Shaping an antibody interface against an RND transporter

The starting design is an antibody Fv that sits with both of its chains against loops and strands of an RND transporter from Pseudomonadota. The target sequence may represent only one domain of that protein.

Target: MFRKTALPTLILTAWLSWAGMAQAAGDGHAHAHEHKPLHGGVVMEVRDMDYELVAQPALLQLYLRDHGKPADLAQASAKLTLLTGADKQEVTLQSAGDKLEARGSFKLAAGTKAVAVVTLAGKPLGTVRFVLK

Starting design: VH: DVQLQESGPSLVKPSQTLSLTCSVTGDSHYLITWSWIRKFPGNRLEYMGFVRLTGRTGYNPSLKSRISITRDTSKNQYYLDLNSVTTEDTATYYCANLSSGYWGQGTLVTVSA VL: DIVLTQSPATLSVTPGNSVSLSCRASQSVNNNLHWYQQKSHESPRLLIKYASTLMSGIPSRFSGSGSGTDFTLSINSVETEDFGMYFCQQSYGELDTFGGGTKLEIK

Co-folded model of the target and the binder:
Amino acid sequence: MFRKTALPTLILTAWLSWAGMAQAAGDGHAHAHEHKPLHGGVVMEVRDMDYELVAQPALLQLYLRDHGKPADLAQASAKLTLLTGADKQEVTLQSAGDKLEARGSFKLAAGTKAVAVVTLAGKPLGTVRFVLK
Amino acid sequence: DVQLQESGPSLVKPSQTLSLTCSVTGDSHYLITWSWIRKFPGNRLEYMGFVRLTGRTGYNPSLKSRISITRDTSKNQYYLDLNSVTTEDTATYYCANLSSGYWGQGTLVTVSA
Amino acid sequence: DIVLTQSPATLSVTPGNSVSLSCRASQSVNNNLHWYQQKSHESPRLLIKYASTLMSGIPSRFSGSGSGTDFTLSINSVETEDFGMYFCQQSYGELDTFGGGTKLEIK
């Protein structure tokens, strides 16, 4: 049976299946997301928070909107796992104004899977799964 | 199954400070902004202000000199202090997380000599 | 402050008829406009978020439309349980605000 706690499920290597789930596990009967990207990324809603991932070969940015407005990210970070084919990269995104970001060299393709584990003020905020286009 | 409960006095005298507590139970770690709202006689709602998990606050300008919203994250409690109350502060007070639509049951506070 | 103006202030309707409630914002709030119902002696109940997304458990006779500054809550075939206050609420600005409300009452 699915466990709803984000904390104990942070087992990256045993992260079960990304497996084409179209629906966020933590949201139950949530409607399809109604928001378009504001920054040209992929948007996913998890438990009333909108997450927008902008992924470029040298730059990763994660934007959060709480009830439609930018979330306060002053004490936020994220661990982002990228899966492109057999390649796995783990990246820490740090607060940079209105987004969490990291610069580097990232292997990205259509269909790349991304898992973001977001922490805010020392507490796990959520886990969000993206599929890049 | 997040539940919110307001508590505090039901009667406050003019010029005193109204102090209310919002107690939150259930799995609420992902809810980051906590608000106080009041409903006046005549059914008007007024957004009073918020506190975020980071400690950042924002207050309705009409209340800014009198209001303080604080938190104790270890107790999962959120507090409203409203100074120098008058009879015009008589209202039902709610705590809420507006992004999720979770509201407390509300508590009526009457300000009367 | 973003001002939300609801009209009409009171709307009298016979059960079975349909109604529309208006909310107008003083500036664009994009789709960050939400609708609440509040019956006597109850807490506000979120009906619709982001202008048009119906919350789980809310009857399908409720719907929302609009964007920017003009928003509508529609109730098809009003039922006796629907009478009460309706509020719009915006979450675009730093501080949320509520409209003045529309009282839906039996004709």

Every structure and effect on binding described here comes from computation, not experiment. The prefixes H: and L: mark the binder's heavy and light chains, and residues without a prefix belong to the target. Numbering is sequential along each chain.

On the heavy side, H:Tyr30 lies against Arg47 and Leu125, and H:Ile32 against Met49, Asp66 and Leu120. H:Thr33 and H:Arg52 make polar contacts with Asp66, while H:Thr54 hydrogen bonds to Asp72. His67 is surrounded by H:Ser99, L:His34, L:Tyr50 and L:Ser91. Salt bridges join L:Lys49 to Glu45 and Asp48, and L:Asp96 to Lys69. Each candidate is made from, and compared with, the best design so far, called the working design.

The first candidate is H:R56L/L:L54R/L:Y92S, and its predicted affinity decreases. H:Leu56 rests against Asp72, which the arginine only grazed, while L:Ser92 loses the tyrosine's faint contact with Lys69. Position L:54 has no lasting contact either way. Removing a positive charge near Asp72 may be costly, but the changes cannot be judged separately.

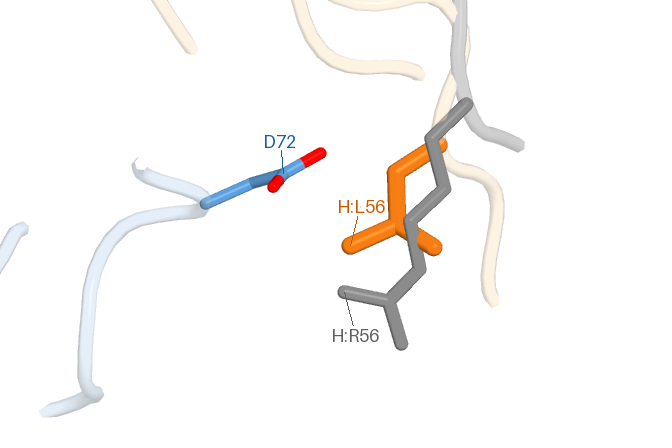
H:R56L beside Asp72, with the old side chain in gray, the new one in orange and the target in blue. Each close-up shows one of several predicted models, with close polar atoms joined by dashes; the text counts only contacts that most of the models share.

H:S99H yields a binder predicted to grip far less firmly. The serine, in CDR-H3, rests on His67, and the histidine variant cannot be placed reliably on the target. A ring may be too bulky here, though no dependable structure confirms it.

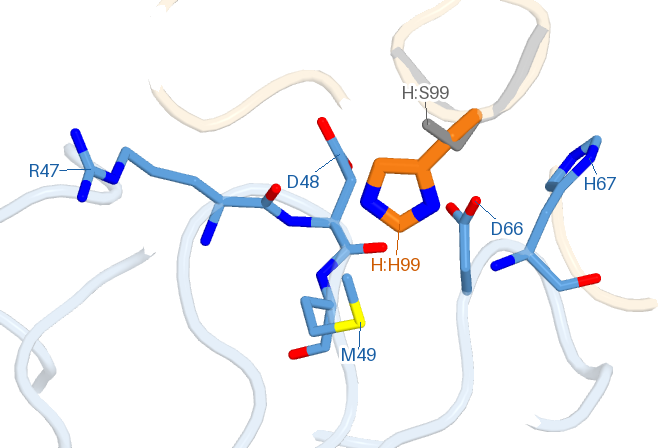
H:S99H laid onto the earlier design's pose, with Arg47, Asp48, Met49, Asp66 and His67.

With H:L98V applied, binding is presumably reduced. This CDR-H3 leucine only brushes His67, and valine makes no stable contact. Elsewhere, L:His34 loses its hold on His67 and L:Tyr50 leaves His35, suggesting that leucine helps position the light chain's contacts.

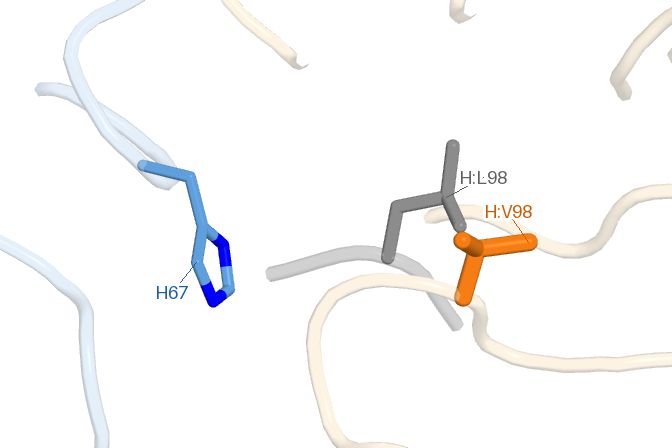
H:L98V beside His67.

Next to the working design, H:D27N is predicted to bind worse. Neither side chain at this CDR-H1 position holds a target contact, although L:Tyr50 moves from His35 to His33. The contacts do not explain the loss.

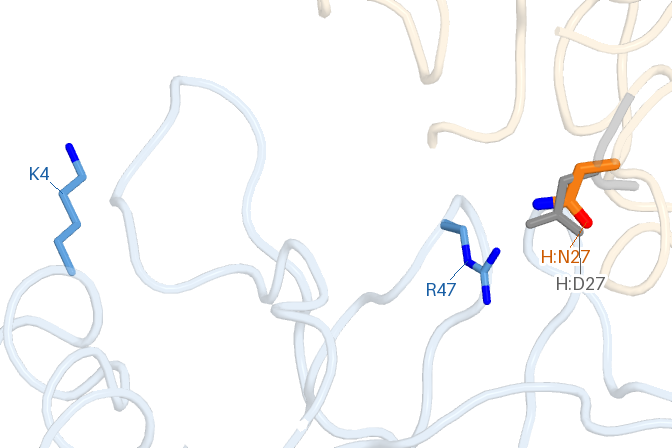
H:D27N with Lys4 and Arg47.

With H:T54N, the candidate likely ranks below the working design. In CDR-H2, asparagine keeps the hydrogen bond to Asp72 and adds one to the Ala74 backbone, but gives up threonine's packing on Asp72 and Gln75 and its backbone hydrogen bond to Gln75. H:Arg52 gains a salt bridge to Asp72, while H:Ile32 parts from Asp66 and L:Ser91 from Lys69. Threonine's compact, branched shape appears to matter alongside its polarity.

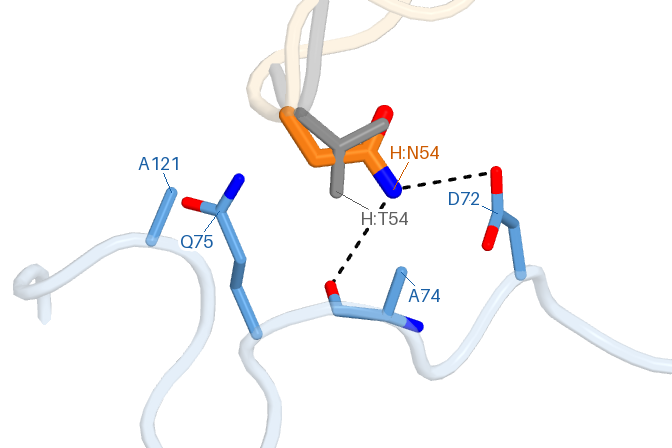
H:T54N with Asp72, Ala74, Gln75 and Ala121, the old binder laid onto the new pose.

The L:Y92E variant's computed affinity increases, and it becomes the working design. Like tyrosine, glutamate at this CDR-L3 position only skims Lys69, so direct contact does not account for the gain. Longer-range attraction to the lysine is plausible, and the neutral serine tried earlier could not have supplied it.

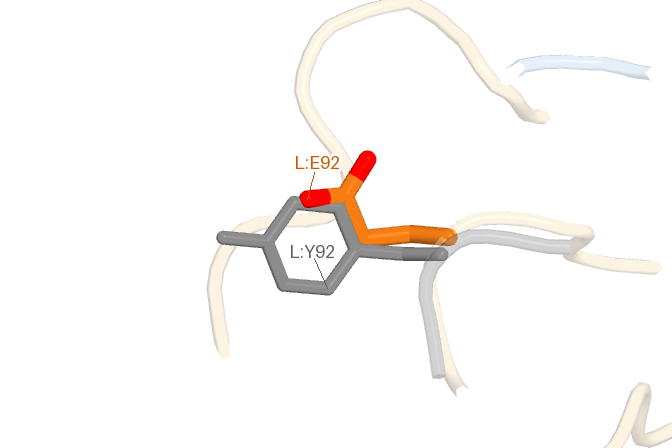
L:Y92E, with no target residue close enough to be drawn.

H:R56K/H:L98D/L:H34E gives a binder expected to hold the target less firmly. H:Lys56 makes fuller contact with Asp72, but His67 loses a backbone hydrogen bond that H:Leu98 makes in the working design, along with the hydrogen bond and packing of L:His34. Neither new carboxylate engages the target. The binder shifts, separating H:Ile32 from Met49 and H:Thr33 from Asp66. Acidic groups may be poorly accommodated at these particular positions.

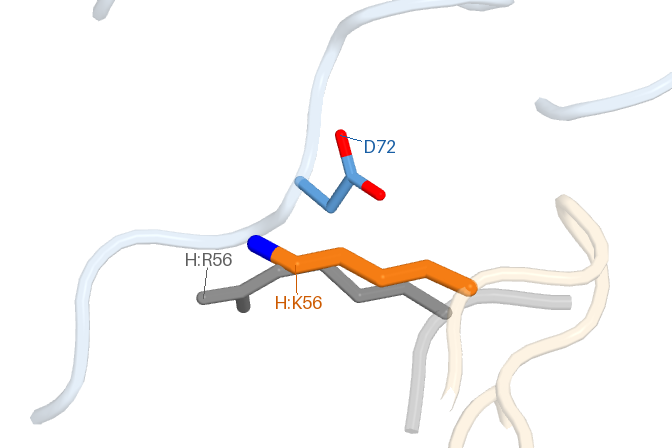
H:R56K beside Asp72.

With H:H29D/H:S99N/L:N31D, modelled binding is enhanced, and all three changes are carried forward. In CDR-H1, H:Asp29 trades histidine's contacts with Pro124 for a salt bridge to Lys123. H:Asn99 retains serine's current contacts with Asp66 and His67, adds packing against Asp48, and hydrogen bonds to the backbones of Asp48 and His67. In CDR-L1, L:Asp31 hydrogen bonds to His33, whereas asparagine lay against Glu34.

H:Asp27 also forms a salt bridge with Arg47, and H:Ser100 a hydrogen bond with Asp48. A small amide, able to donate and accept hydrogen bonds, seems to fit H:99 where a histidine ring did not, but the credit belongs to the set.

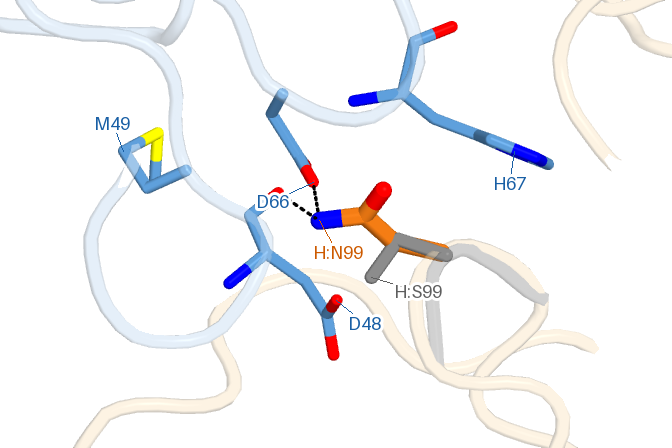
H:S99N with Asp48, Met49, Asp66 and His67, the old binder laid onto the new pose.

With L:H34T/L:Y50S/L:Q89H, predicted binding is far worse than the working design's. L:Thr34 loses histidine's hold on His67, and L:Ser50 loses the tyrosine's contacts with His33, His35 and His67. The marginal contact from L:89 to His67 also disappears, and H:Asn99 no longer bonds to the backbones of Asp48 and His67 as before. Small hydroxyl side chains probably cannot replace the broad ring surfaces that meet these histidines.

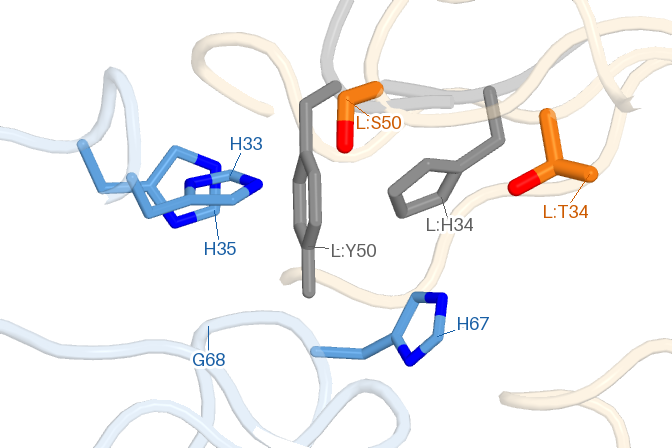
L:Y50S and L:H34T with His33, His35, His67 and Gly68.

L:N32L likely places the binder below the working design. This CDR-L1 asparagine lightly touches His35, His67 and Gly68. Leucine touches His67, Gly68 and Lys69 just as lightly, and the binder moves. A polar group may suit this edge better, but such faint contacts offer little explanation.

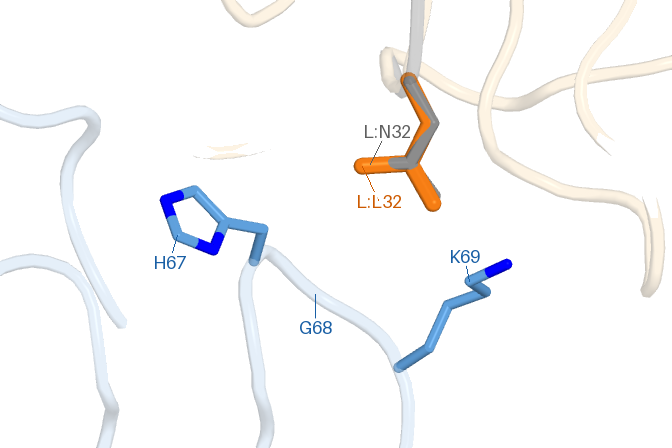
L:N32L with His67, Gly68 and Lys69, the old binder laid onto the new pose.

The predicted affinity of H:T54S/H:S100H/L:Q89L falls sharply. H:Ser54 keeps a hydroxyl yet loses threonine's hydrogen bonds and close fit at Asp72 and Gln75. H:His100 meets His67 in place of serine's bond to Asp48, and L:Leu89 loses glutamine's slight touch on His67. The binder repositions, breaking the H:Asp29 salt bridge and the H:Thr33 bond to Asp66. The result agrees with a preference for threonine at H:54 without isolating it.

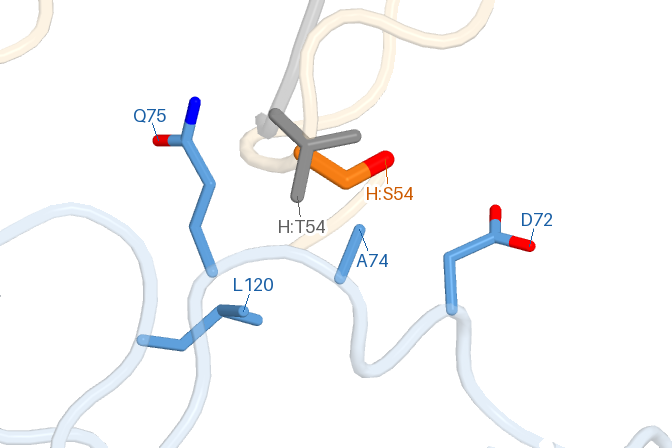
H:T54S with Asp72, Ala74, Gln75 and Leu120.

H:Y30P yields a binder modelled to grip far less firmly. Tyrosine spans Arg47 and Leu125, whereas proline lies against Lys123. The binder settles differently, with H:Asp29 abandoning Lys123 for Arg47. Both the missing aromatic surface and proline's constraint on the CDR-H1 backbone could contribute.

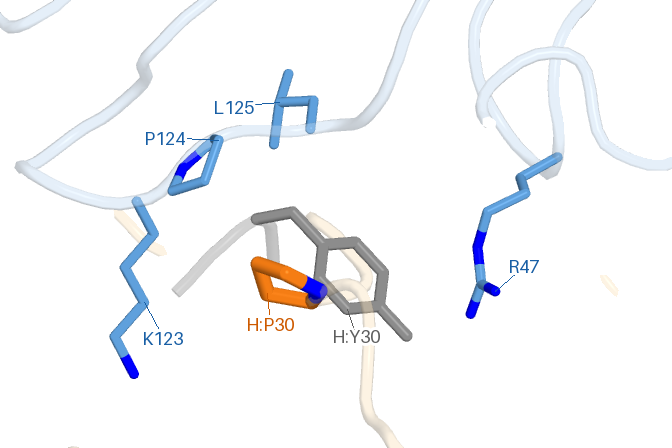
H:Y30P with Arg47, Lys123, Pro124 and Leu125.

With H:N99Y/L:K49I/L:Y50H applied, binding is expected to be greatly reduced. The changes replace the asparagine linking Asp48, Asp66 and His67, the framework lysine paired with Asp48, and the CDR-L2 tyrosine among the target's histidines. No trustworthy arrangement emerges, so the new contacts are unknown. As with H:S99H, a ring at H:99 may crowd the site, though the light chain changes could also be responsible.

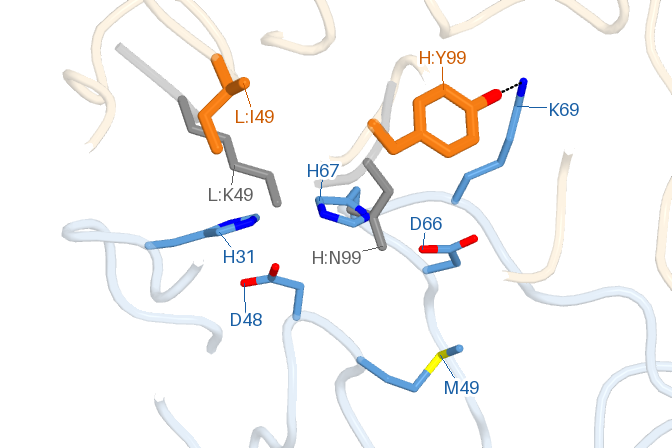
H:N99Y and L:K49I with His31, Asp48, Met49, Asp66, His67 and Lys69.

Compared with the working design, L:D96E is predicted to bind better, and it is kept. Glutamate at this CDR-L3 position preserves the salt bridge to Lys69 while also packing against His67 and hydrogen bonding to it. Its extra methylene apparently gives the same charge enough reach to serve both residues. H:Leu98 regains its backbone bond to His67, lost when the three earlier changes were adopted, while H:Asp29 meets Pro124 and H:Thr54 meets Ala74.

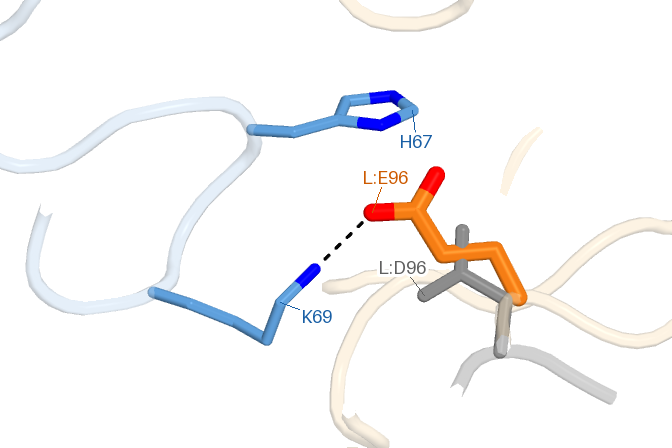
L:D96E with His67 and Lys69.

The best design overall carries H:H29D/H:S99N/L:N31D/L:Y92E/L:D96E. It is predicted to bind far better than the start, with a confidently modelled interface.

Final design: VH: DVQLQESGPSLVKPSQTLSLTCSVTGDSDYLITWSWIRKFPGNRLEYMGFVRLTGRTGYNPSLKSRISITRDTSKNQYYLDLNSVTTEDTATYYCANLNSGYWGQGTLVTVSA VL: DIVLTQSPATLSVTPGNSVSLSCRASQSVNDNLHWYQQKSHESPRLLIKYASTLMSGIPSRFSGSGSGTDFTLSINSVETEDFGMYFCQQSEGELETFGGGTKLEIK

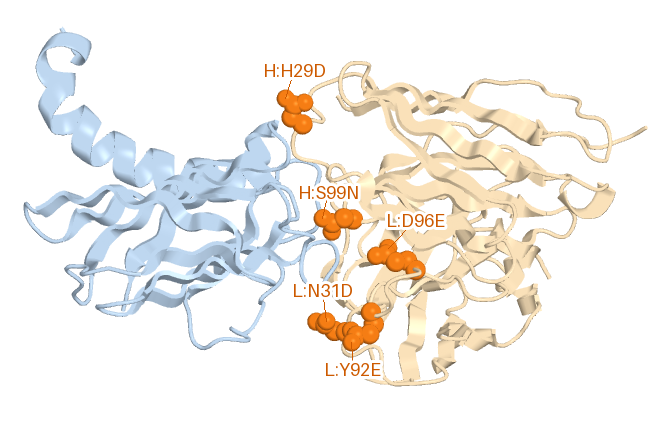
The final complex, with the target in pale blue, the binder in pale orange and side chains that differ from the start as orange spheres.

The predictions favor a binder that closely surrounds the target loop from Asp66 to Lys69. Around His67, that means a small amide at H:99, leucine at H:98, and the rings of L:His34 and L:Tyr50. Near Lys69 they favor glutamate at both L:96 and L:92. On the heavy side, aromatic H:Tyr30 and aliphatic H:Ile32 cover the patch around Met49, Leu120 and Leu125, while threonines at H:33 and H:54 bond to Asp66 and Asp72. Charges are matched locally, with acids at H:27 and H:29 facing Arg47 and Lys123, and lysine at L:49 facing Asp48.

The predictions disfavor rings at H:99, proline at H:30, leucine at L:32, and the replacements tried at H:27, H:54 and H:98. Replacing L:His34 or L:Tyr50 also looks costly, although that evidence comes only from combined changes.